# A nanobody against an OmpA-like domain from Chryseobacterium ginsenosidimutans

The binder, a nanobody, covers one helical face and a neighbouring loop of an OmpA-like domain-containing protein from Chryseobacterium ginsenosidimutans. This surface mixes exposed leucines with polar and charged side chains. All structures and binding outcomes here are computed predictions, not experimental measurements.

Target sequence: MNVGEASQIASLAKGIDKKDPTLLDKEKWFTIENLYFETDSEKLKPGSEAQLDNIAKLLTAYPTLKLKLGGYTDNTGNEESNKTLSNLRAQSAKLYLMNLGIAADRIEAEGYGSQFPVCAENDTDECKAQNRRIAVRVLSW

Starting nanobody: QVQLQESGGGLVQAGGSLRLSCAASGNILSNSAVGWYRQAPGKEREFVAAIFSRGGTLYADSVKGRFTISRDNAKNTVYLQMNSLKPEDTAVYYCASTAVPYWGQGTQVTVSS

Folding the sequences together gives this model.
Amino acid sequence: MNVGEASQIASLAKGIDKKDPTLLDKEKWFTIENLYFETDSEKLKPGSEAQLDNIAKLLTAYPTLKLKLGGYTDNTGNEESNKTLSNLRAQSAKLYLMNLGIAADRIEAEGYGSQFPVCAENDTDECKAQNRRIAVRVLSW
Amino acid sequence: QVQLQESGGGLVQAGGSLRLSCAASGNILSNSAVGWYRQAPGKEREFVAAIFSRGGTLYADSVKGRFTISRDNAKNTVYLQMNSLKPEDTAVYYCASTAVPYWGQGTQVTVSS
């Protein structure tokens, strides 16, 4: 199953194909690259669904695979709002996968707000953009 | 500041039903995603259900088949119909929206065995 050579989702797919046991590490997350949301919204920007389509293909190719989606924000705004926004974004991504035929019990979704930044300074537009993300980890296969 | 107002909670016997309402001033709920969350004593707030701006719905596994989320745009209100209630559904229920940056006060649901 091809998910693109250079993406983090491609690395995930290779690890699943090789049965890499480190994928079950609770700290092993893969960012869904190029997935963009409208400002302060759970709506995906048009054309940003490609990596979700790839995740659906991976779930279809490996029928026992279960994944967790984590939603994240940058450090702007109220943290309670950030947890709500990140949760609704993760749930929206889950709904997208379900509309492609993936059973709901194969996908967990949780919002983490501004916790666990990937870019620690979180003070530039580029850093904030990296932190505004959905990531995925393997629960089981 | 605009706040969401939850209502409709109460004490109910196991197997019973309640309908919760989530309202705000203006039409802000008619075009935004709205989620229901709940928090039991000593636990973190957890996702229950959402209705999205384009009309899709999603439910936590623990409530699927028993709870139904809906939106009435004429009343600017989102509802959570809760059927077949169990003692483990006991919690304060909150609604939240991408359009409102604050939680409401919540509404207590207590399900007796």
């Amino acid at each position: 199953m091809n998910v693109g050579e250079a993406s983090q989702i491609a690395s995930l797919a290779k690890g699943i194909d090789k049965k890499d046991p480190t994928l079950l590490d609770k700290e092993k997350w893969f960012t869904i690259e190029n997935l963009y949301f409208e400002t302060d919204s759970e709506k995906l920007k048009p054309g940003s669904e490609a990596q979700l389509d790839n995740i659906a293909k991976l779930l279809t190719a490996y029928p026992t695979l279960k994944l967790k989606l984590g939603g994240y924000t940058d450090n702007t705004g109220n943290e309670e709002s950030n947890k709500t926004l990140s949760n609704l974004r993760a749930q929206s991504a889950k709904l997208y996968l379900m509309n492609l035929g993936i059973a709901a019990d194969r996908i967990e979704a949780e919002g983490y707000g501004s916790q666990f930044p990937v870019c620690a300074e979180n003070d530039t537009d580029e850093c904030k953009a990296q932190n505004r993300r959905i990531a995925v980890r393997v629960l089981s296969w | 500041q605009v706040q969401l107002q939850e209502s409709g909670g109460g004490l109910v016997q196991a197997g019973g039903s309640l309908r919760l309402s989530c309202a705000a001033s203006g039409n802000i709920l008619s075009n935004s995603a709205v989620g229901w969350y709940r928090q039991a004593p000593g636990k973190e707030r957890e996702f229950v259900a959402a209705i999205f701006s384009r009309g899709g719905t999603l439910y936590a596994d623990s409530v699927k088949g028993r709870f139904t989320i809906s939106r009435d745009n004429a009343k600017n209100t989102v509802y959570l119909q809760m059927n077949s209630l169990k003692p483990e559904d006991t919690a304060v229920y909150y609604c939240a929206s991408t359009a409102v940056p604050y939680w409401g006060q919540g509404t207590q649901v207590t399900v007796s065995s």

Numbering runs sequentially along each chain and follows no antibody scheme. The target's helical face extends from Glu80 to Met98, and its loop carries Asp40, Ser41 and Glu42. At the start, the nanobody's CDR1 and CDR2 meet Glu42, CDR2 also lies along the helix, and CDR3 reaches Ser41, Ser81 and Leu88. Each round compares one change with the parent, the best design up to that point.

## The binder's loops along the helix

Round 1 makes Gly35Arg in CDR1, where the glycine only grazes the target's Leu88. The modelled interface deteriorates, and no reliable pose emerges. A long, charged side chain probably fits poorly so close to a hydrophobic residue.

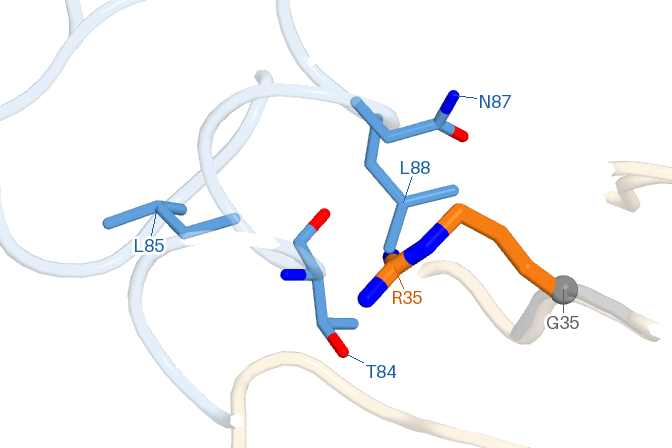
Gly35Arg overlaid on the parent's pose near Thr84, Leu85, Asn87 and Leu88, with the old residue in gray, the new one in orange and target residues in blue. In every panel, a dashed line is a polar contact in that particular model; a bond that most other predictions lack is treated as absent in the text.

Gly56Asn, in round 2, replaces a CDR2 glycine that lightly touches the target's Leu95. Predicted binding is weaker, and the nanobody's placement becomes uncertain. The loop may depend on backbone conformations that glycine adopts most easily.

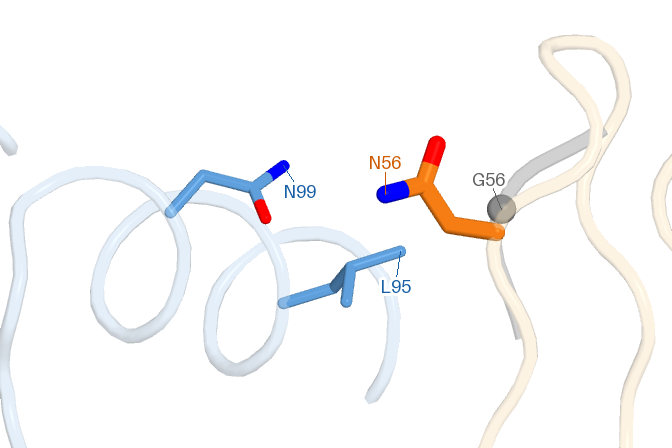
Gly56Asn with the target's Leu95 and Asn99.

Round 3 tests Ser97Tyr at a CDR3 position with no consistent target contact. The variant underperforms in silico and cannot be placed with confidence. Since the serine has no steady contact to lose, the ring may instead disturb the loop's shape.

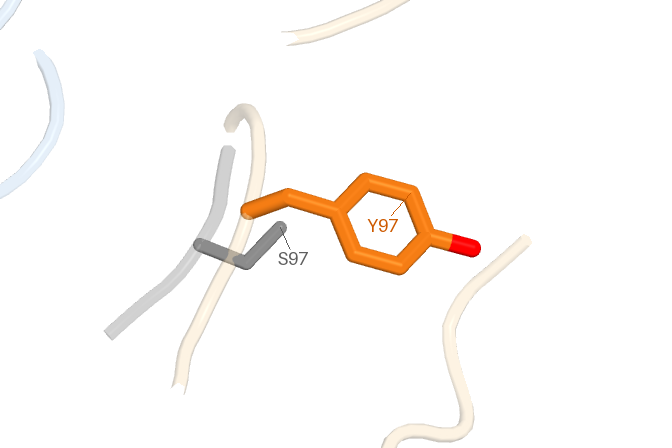
Ser97Tyr, with no target residue near enough to show.

## CDR2 and the surface around Gln91

The nanobody's Phe52 lies against the target's Glu42, Gln91, Ser92 and Leu95, bridging loop and helix. With Phe52Tyr in round 4, the design is inferior by the score and has no dependable pose. The added hydroxyl may overcrowd a space that is already tight for a ring.

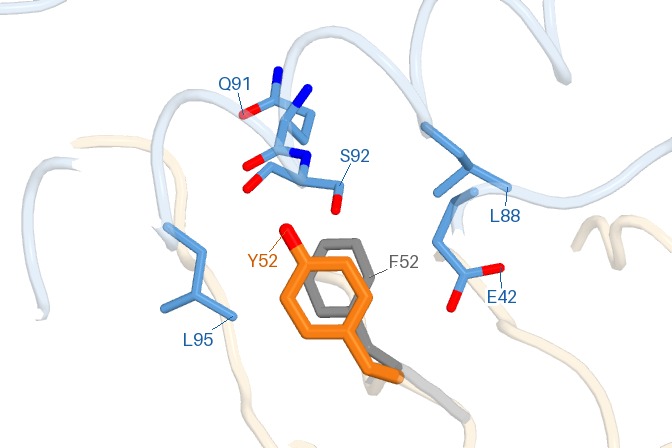
Phe52Tyr overlaid on the parent's pose among Glu42, Leu88, Gln91, Ser92 and Leu95.

Round 5 introduces Leu58Phe, where the leucine rests on the target's Gln91, Lys94 and Met98. Predicted binding weakens, and the model settles on no clear arrangement. Both residues are hydrophobic, so the ring's size or shape is the likelier problem. The starting design is still the parent.

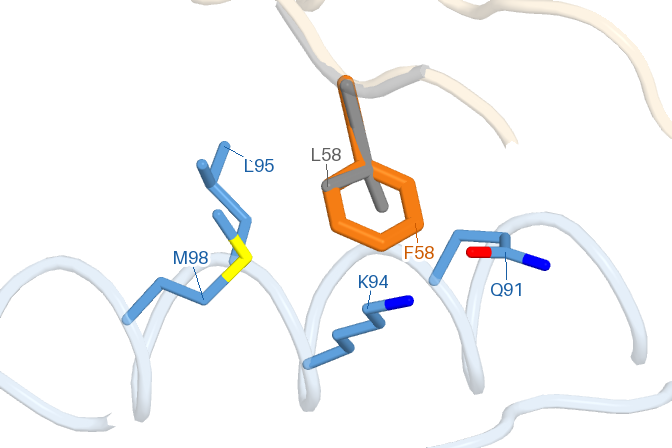
Leu58Phe overlaid on the parent's pose beside Gln91, Lys94, Leu95 and Met98.

In round 6, Phe52Ser removes the ring that spans the target's Glu42, Gln91, Ser92 and Leu95. The modelled interface improves, and this variant becomes the parent. Ser52 touches only Leu95, and the nanobody shifts. Its Ala33 and Ser53 let go of Glu42, while framework Tyr37 gains packing on Thr84 and a hydrogen bond to the Leu88 backbone, and Gln39 hydrogen-bonds to Glu80. Removing the ring apparently allows a different seating on the helix that outweighs the lost loop contacts.

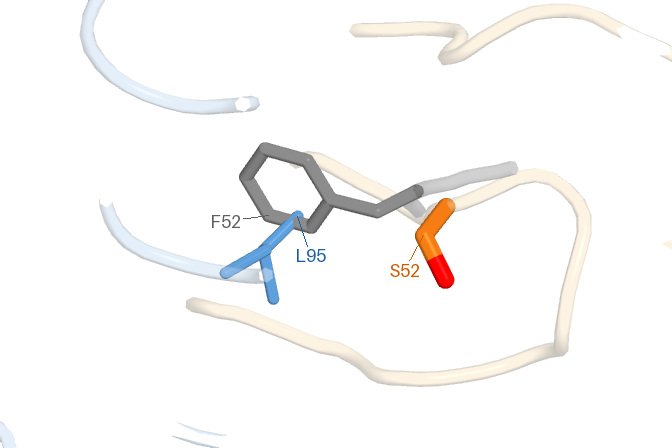
Phe52Ser beside Leu95, with the earlier binder overlaid on the new pose.

Round 7 follows with Ser52Met, replacing the serine and its contact with the target's Leu95. Predicted binding is much stronger, and Met52 is carried forward. The pose moves again as the methionine packs against Glu42, Gln91 and Ser92. The nanobody's Ala33 returns to Glu42 and Ser53 recovers its hydrogen bonds there, while the Tyr37 and Gln39 contacts gained in round 6 disappear. A flexible, unbranched side chain plausibly fills this space without the crowding of a rigid ring.

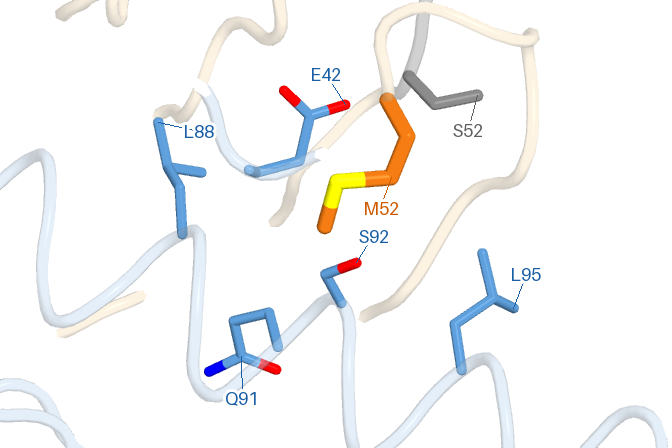
Ser52Met among Glu42, Leu88, Gln91, Ser92 and Leu95, with the earlier binder overlaid on the new pose.

## CDR1 and CDR3 near Glu42, Thr84 and Leu88

Ala33Glu, in round 8, alters the CDR1 residue that sits against the target's Glu42. The modelled interface deteriorates sharply, leaving no trustworthy pose. Repulsion between the two carboxylates is a likely cause, and the extra bulk may add to it.

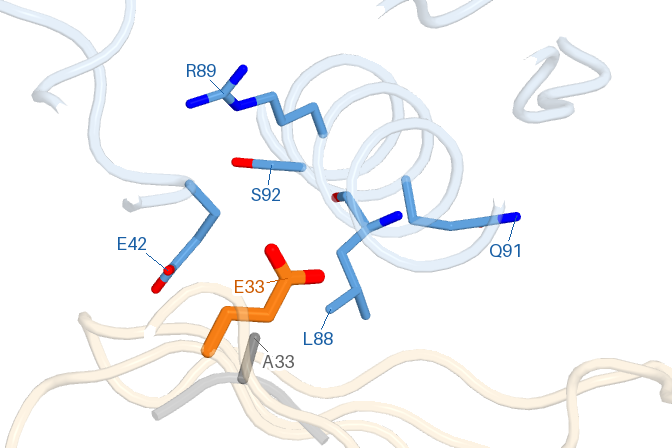
Ala33Glu with the target's Glu42, Leu88, Arg89, Gln91 and Ser92.

Round 9 makes Thr98Asp in CDR3, where the threonine leans on the target's Leu88. This variant is far inferior by the score, and its position on the target is unresolved. Aspartate gives up a methyl group and probably puts a negative charge between the leucine and the acidic loop.

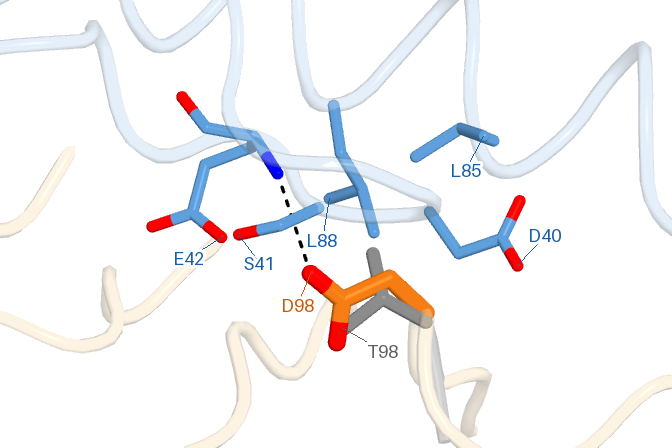
Thr98Asp with the target's Asp40, Ser41, Glu42, Leu85 and Leu88.

In the present parent, the nanobody's Ser97 just brushes the target's Thr84. Round 10 tries Ser97Gln, which underperforms badly in silico and yields no reliable complex. Glutamine is polar like serine, so its length is the more plausible difficulty.

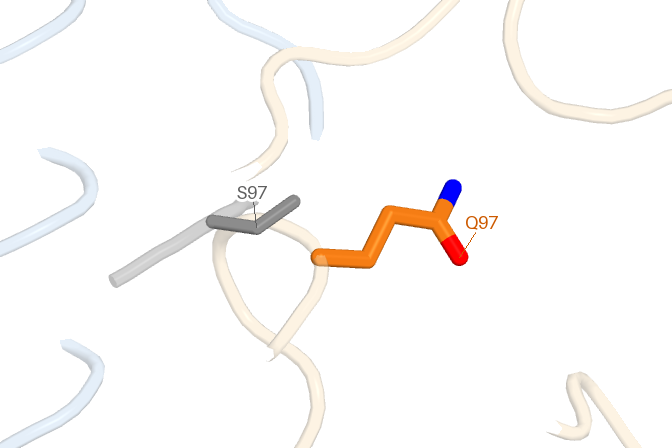
Ser97Gln, with no target residue within drawing range.

Round 11 turns to Val34Lys in CDR1, at a residue in only marginal contact with the target's Leu88. Predicted binding is much weaker, with no well-defined pose. This position usually points into a nanobody's core, so a charge here may unsettle the fold beneath the loop.

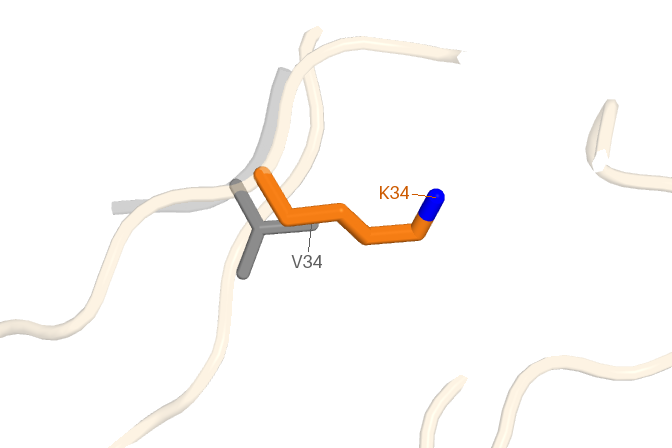
Val34Lys, with no target residue close enough to appear.

Ser97Ile, in round 12, again replaces the serine that skims the target's Thr84. The modelled interface deteriorates greatly, and the docking is uncertain. Aromatic, polar and aliphatic replacements have now all fared worse, which suggests that this position has room only for a small residue. The Met52 design remains the parent.

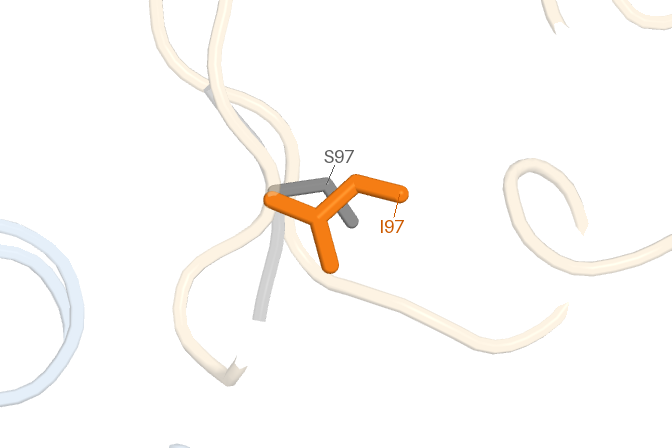
Ser97Ile overlaid on the parent's pose, with no target residue near enough to draw.

## CDR3 between the helix start and the loop

Round 13 makes Tyr102Arg, where the CDR3 tyrosine has only a glancing contact with the target's Asn78. The variant outperforms the parent in silico and takes its place. Arg102 lightly touches Glu80 and Ser81, and packing is gained elsewhere: the nanobody's Ala33 on Leu88, Met52 on Leu95 and Pro101 on Ser81. A positive charge near Glu80 may help the nanobody settle, although the model shows no salt bridge from Arg102.

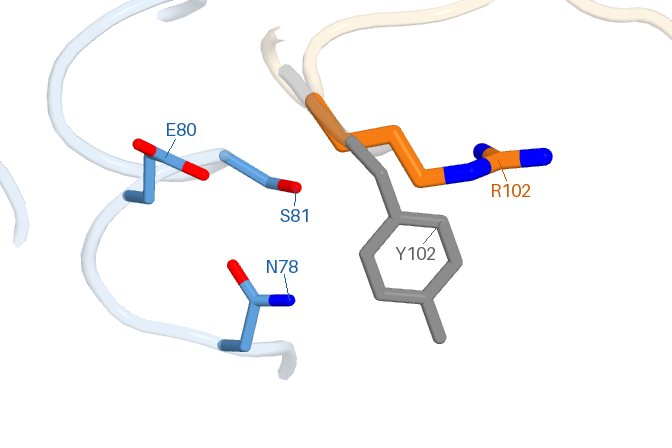
Tyr102Arg with the target's Asn78, Glu80 and Ser81.

The nanobody's Thr98 now contacts the target's Ser41, Leu85 and Leu88. Round 14 applies Thr98Ile, and predicted binding is weaker, so the threonine stays. Isoleucine keeps those contacts and also reaches Asp40 and Glu42. However, the nanobody's Pro101 loses its packing on Ser81 and Thr84, and its backbone hydrogen bond moves from Thr84 to Ser81. The larger, nonpolar side chain seems to displace CDR3 while offering little to the acidic residues it meets.

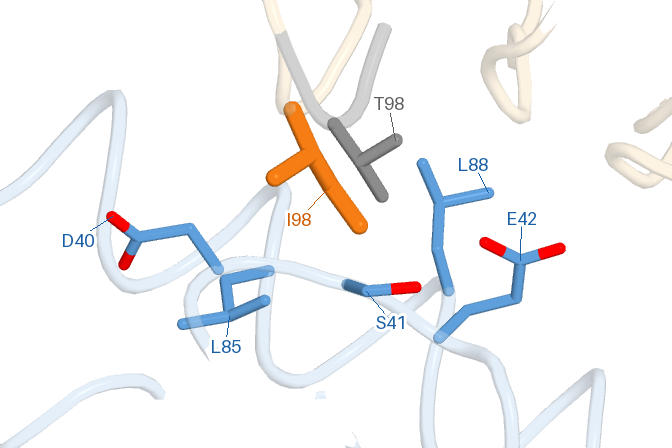
Thr98Ile with the target's Asp40, Ser41, Glu42, Leu85 and Leu88.

## CDR1 and CDR2 across the helix and loop

Round 15 tests Leu58Ser, where the leucine now lies on the target's Gln91, Lys94 and Leu95. The design is markedly inferior by the score. Ser58 makes only faint contact with Met98 and Ala104. Farther away, the nanobody's Tyr37 loses its packing on Asn87, and Pro101 loses its packing on Ser81 and its hydrogen bond to Thr84. Together with Leu58Phe, this suggests that a medium-sized aliphatic residue here steadies the whole interface.

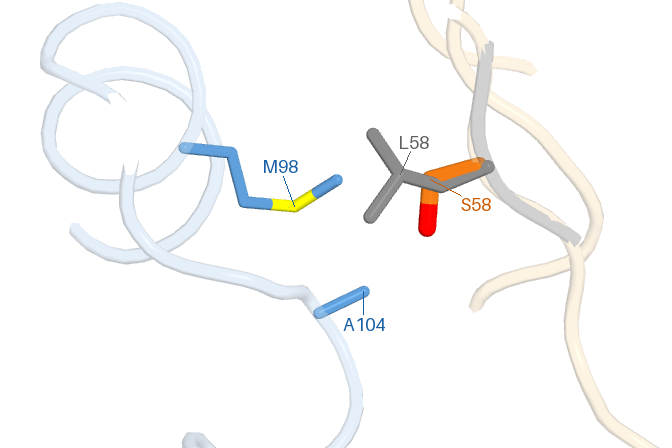
Leu58Ser near Met98 and Ala104, with the earlier binder overlaid on the new pose.

Ala33Asp, in round 16, replaces an alanine that now touches both Glu42 and Leu88 of the target. Predicted binding is far weaker, and no convincing pose is found. Aspartate is shorter than the glutamate tried earlier, but presumably suffers the same repulsion from Glu42.

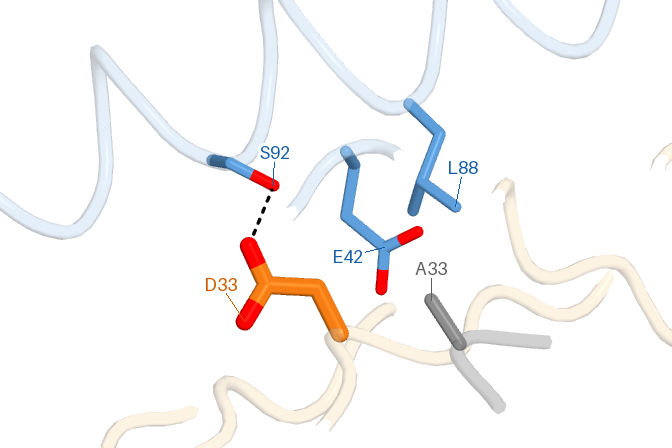
Ala33Asp with the target's Glu42, Leu88 and Ser92.

Round 17 makes Thr57Trp in CDR2, where the threonine scarcely reaches the target's Leu95. The modelled interface is essentially unchanged, and the parent is retained. Tryptophan makes the same faint contact, so its ring probably points away from the target.

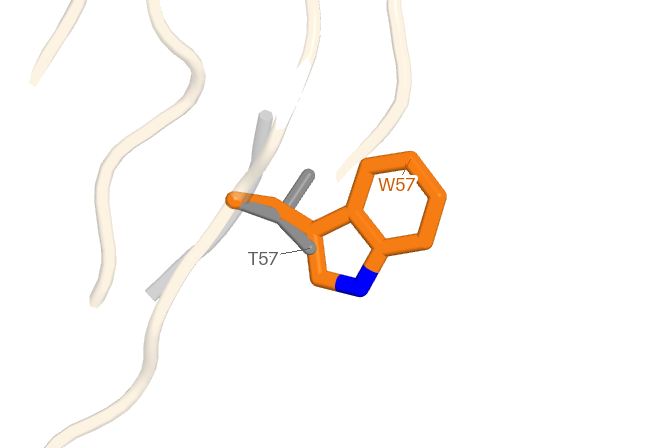
Thr57Trp, with no target residue close enough to be shown.

## The resulting complex

The best design is that of round 13, which carries Phe52Met/Tyr102Arg, the methionine having arrived by way of serine. It far outperforms the starting nanobody in silico, and its interface is predicted with confidence.

Final nanobody: QVQLQESGGGLVQAGGSLRLSCAASGNILSNSAVGWYRQAPGKEREFVAAIMSRGGTLYADSVKGRFTISRDNAKNTVYLQMNSLKPEDTAVYYCASTAVPRWGQGTQVTVSS

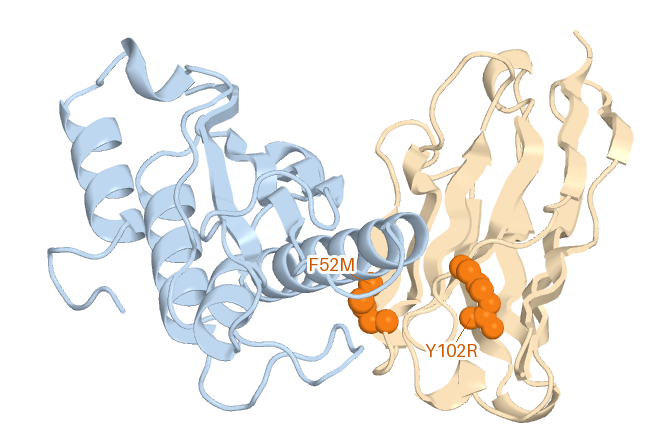
The whole final complex, with the target in pale blue, the nanobody in pale orange and the side chains of Phe52Met/Tyr102Arg as orange spheres.

## What this target wants from a binder

The predictions favor a binder that holds the helix and the Glu42 loop together. In CDR2, flexible Met52 suits the space between the target's Glu42, Gln91, Ser92 and Leu95 better than a ring or a serine. Leu58 supplies aliphatic packing on Gln91, Lys94 and Leu95. Small Ala33 fits against Glu42 and Leu88, and compact, neutral Thr98 against Ser41, Leu85 and Leu88. Arginine is preferred to tyrosine at position 102, near the target's Glu80.

Other contacts appear in the model but are not tested by any change. The nanobody's Ser53 hydrogen-bonds to Glu42, and Pro101 rests on Ser81 and Thr84. In the framework, Arg45 forms a salt bridge with Glu80, Tyr37 and Trp103 hydrogen-bond to Asn87 and Thr84 respectively, and Phe47 lies on Gln91.

The predictions disfavor acidic residues at binder positions 33 and 98, near the target's acidic loop, as well as isoleucine at 98, lysine at 34 and either phenylalanine or serine at 58. They also favor keeping Gly35, Gly56 and Ser97 small, even though these residues make little contact with the target.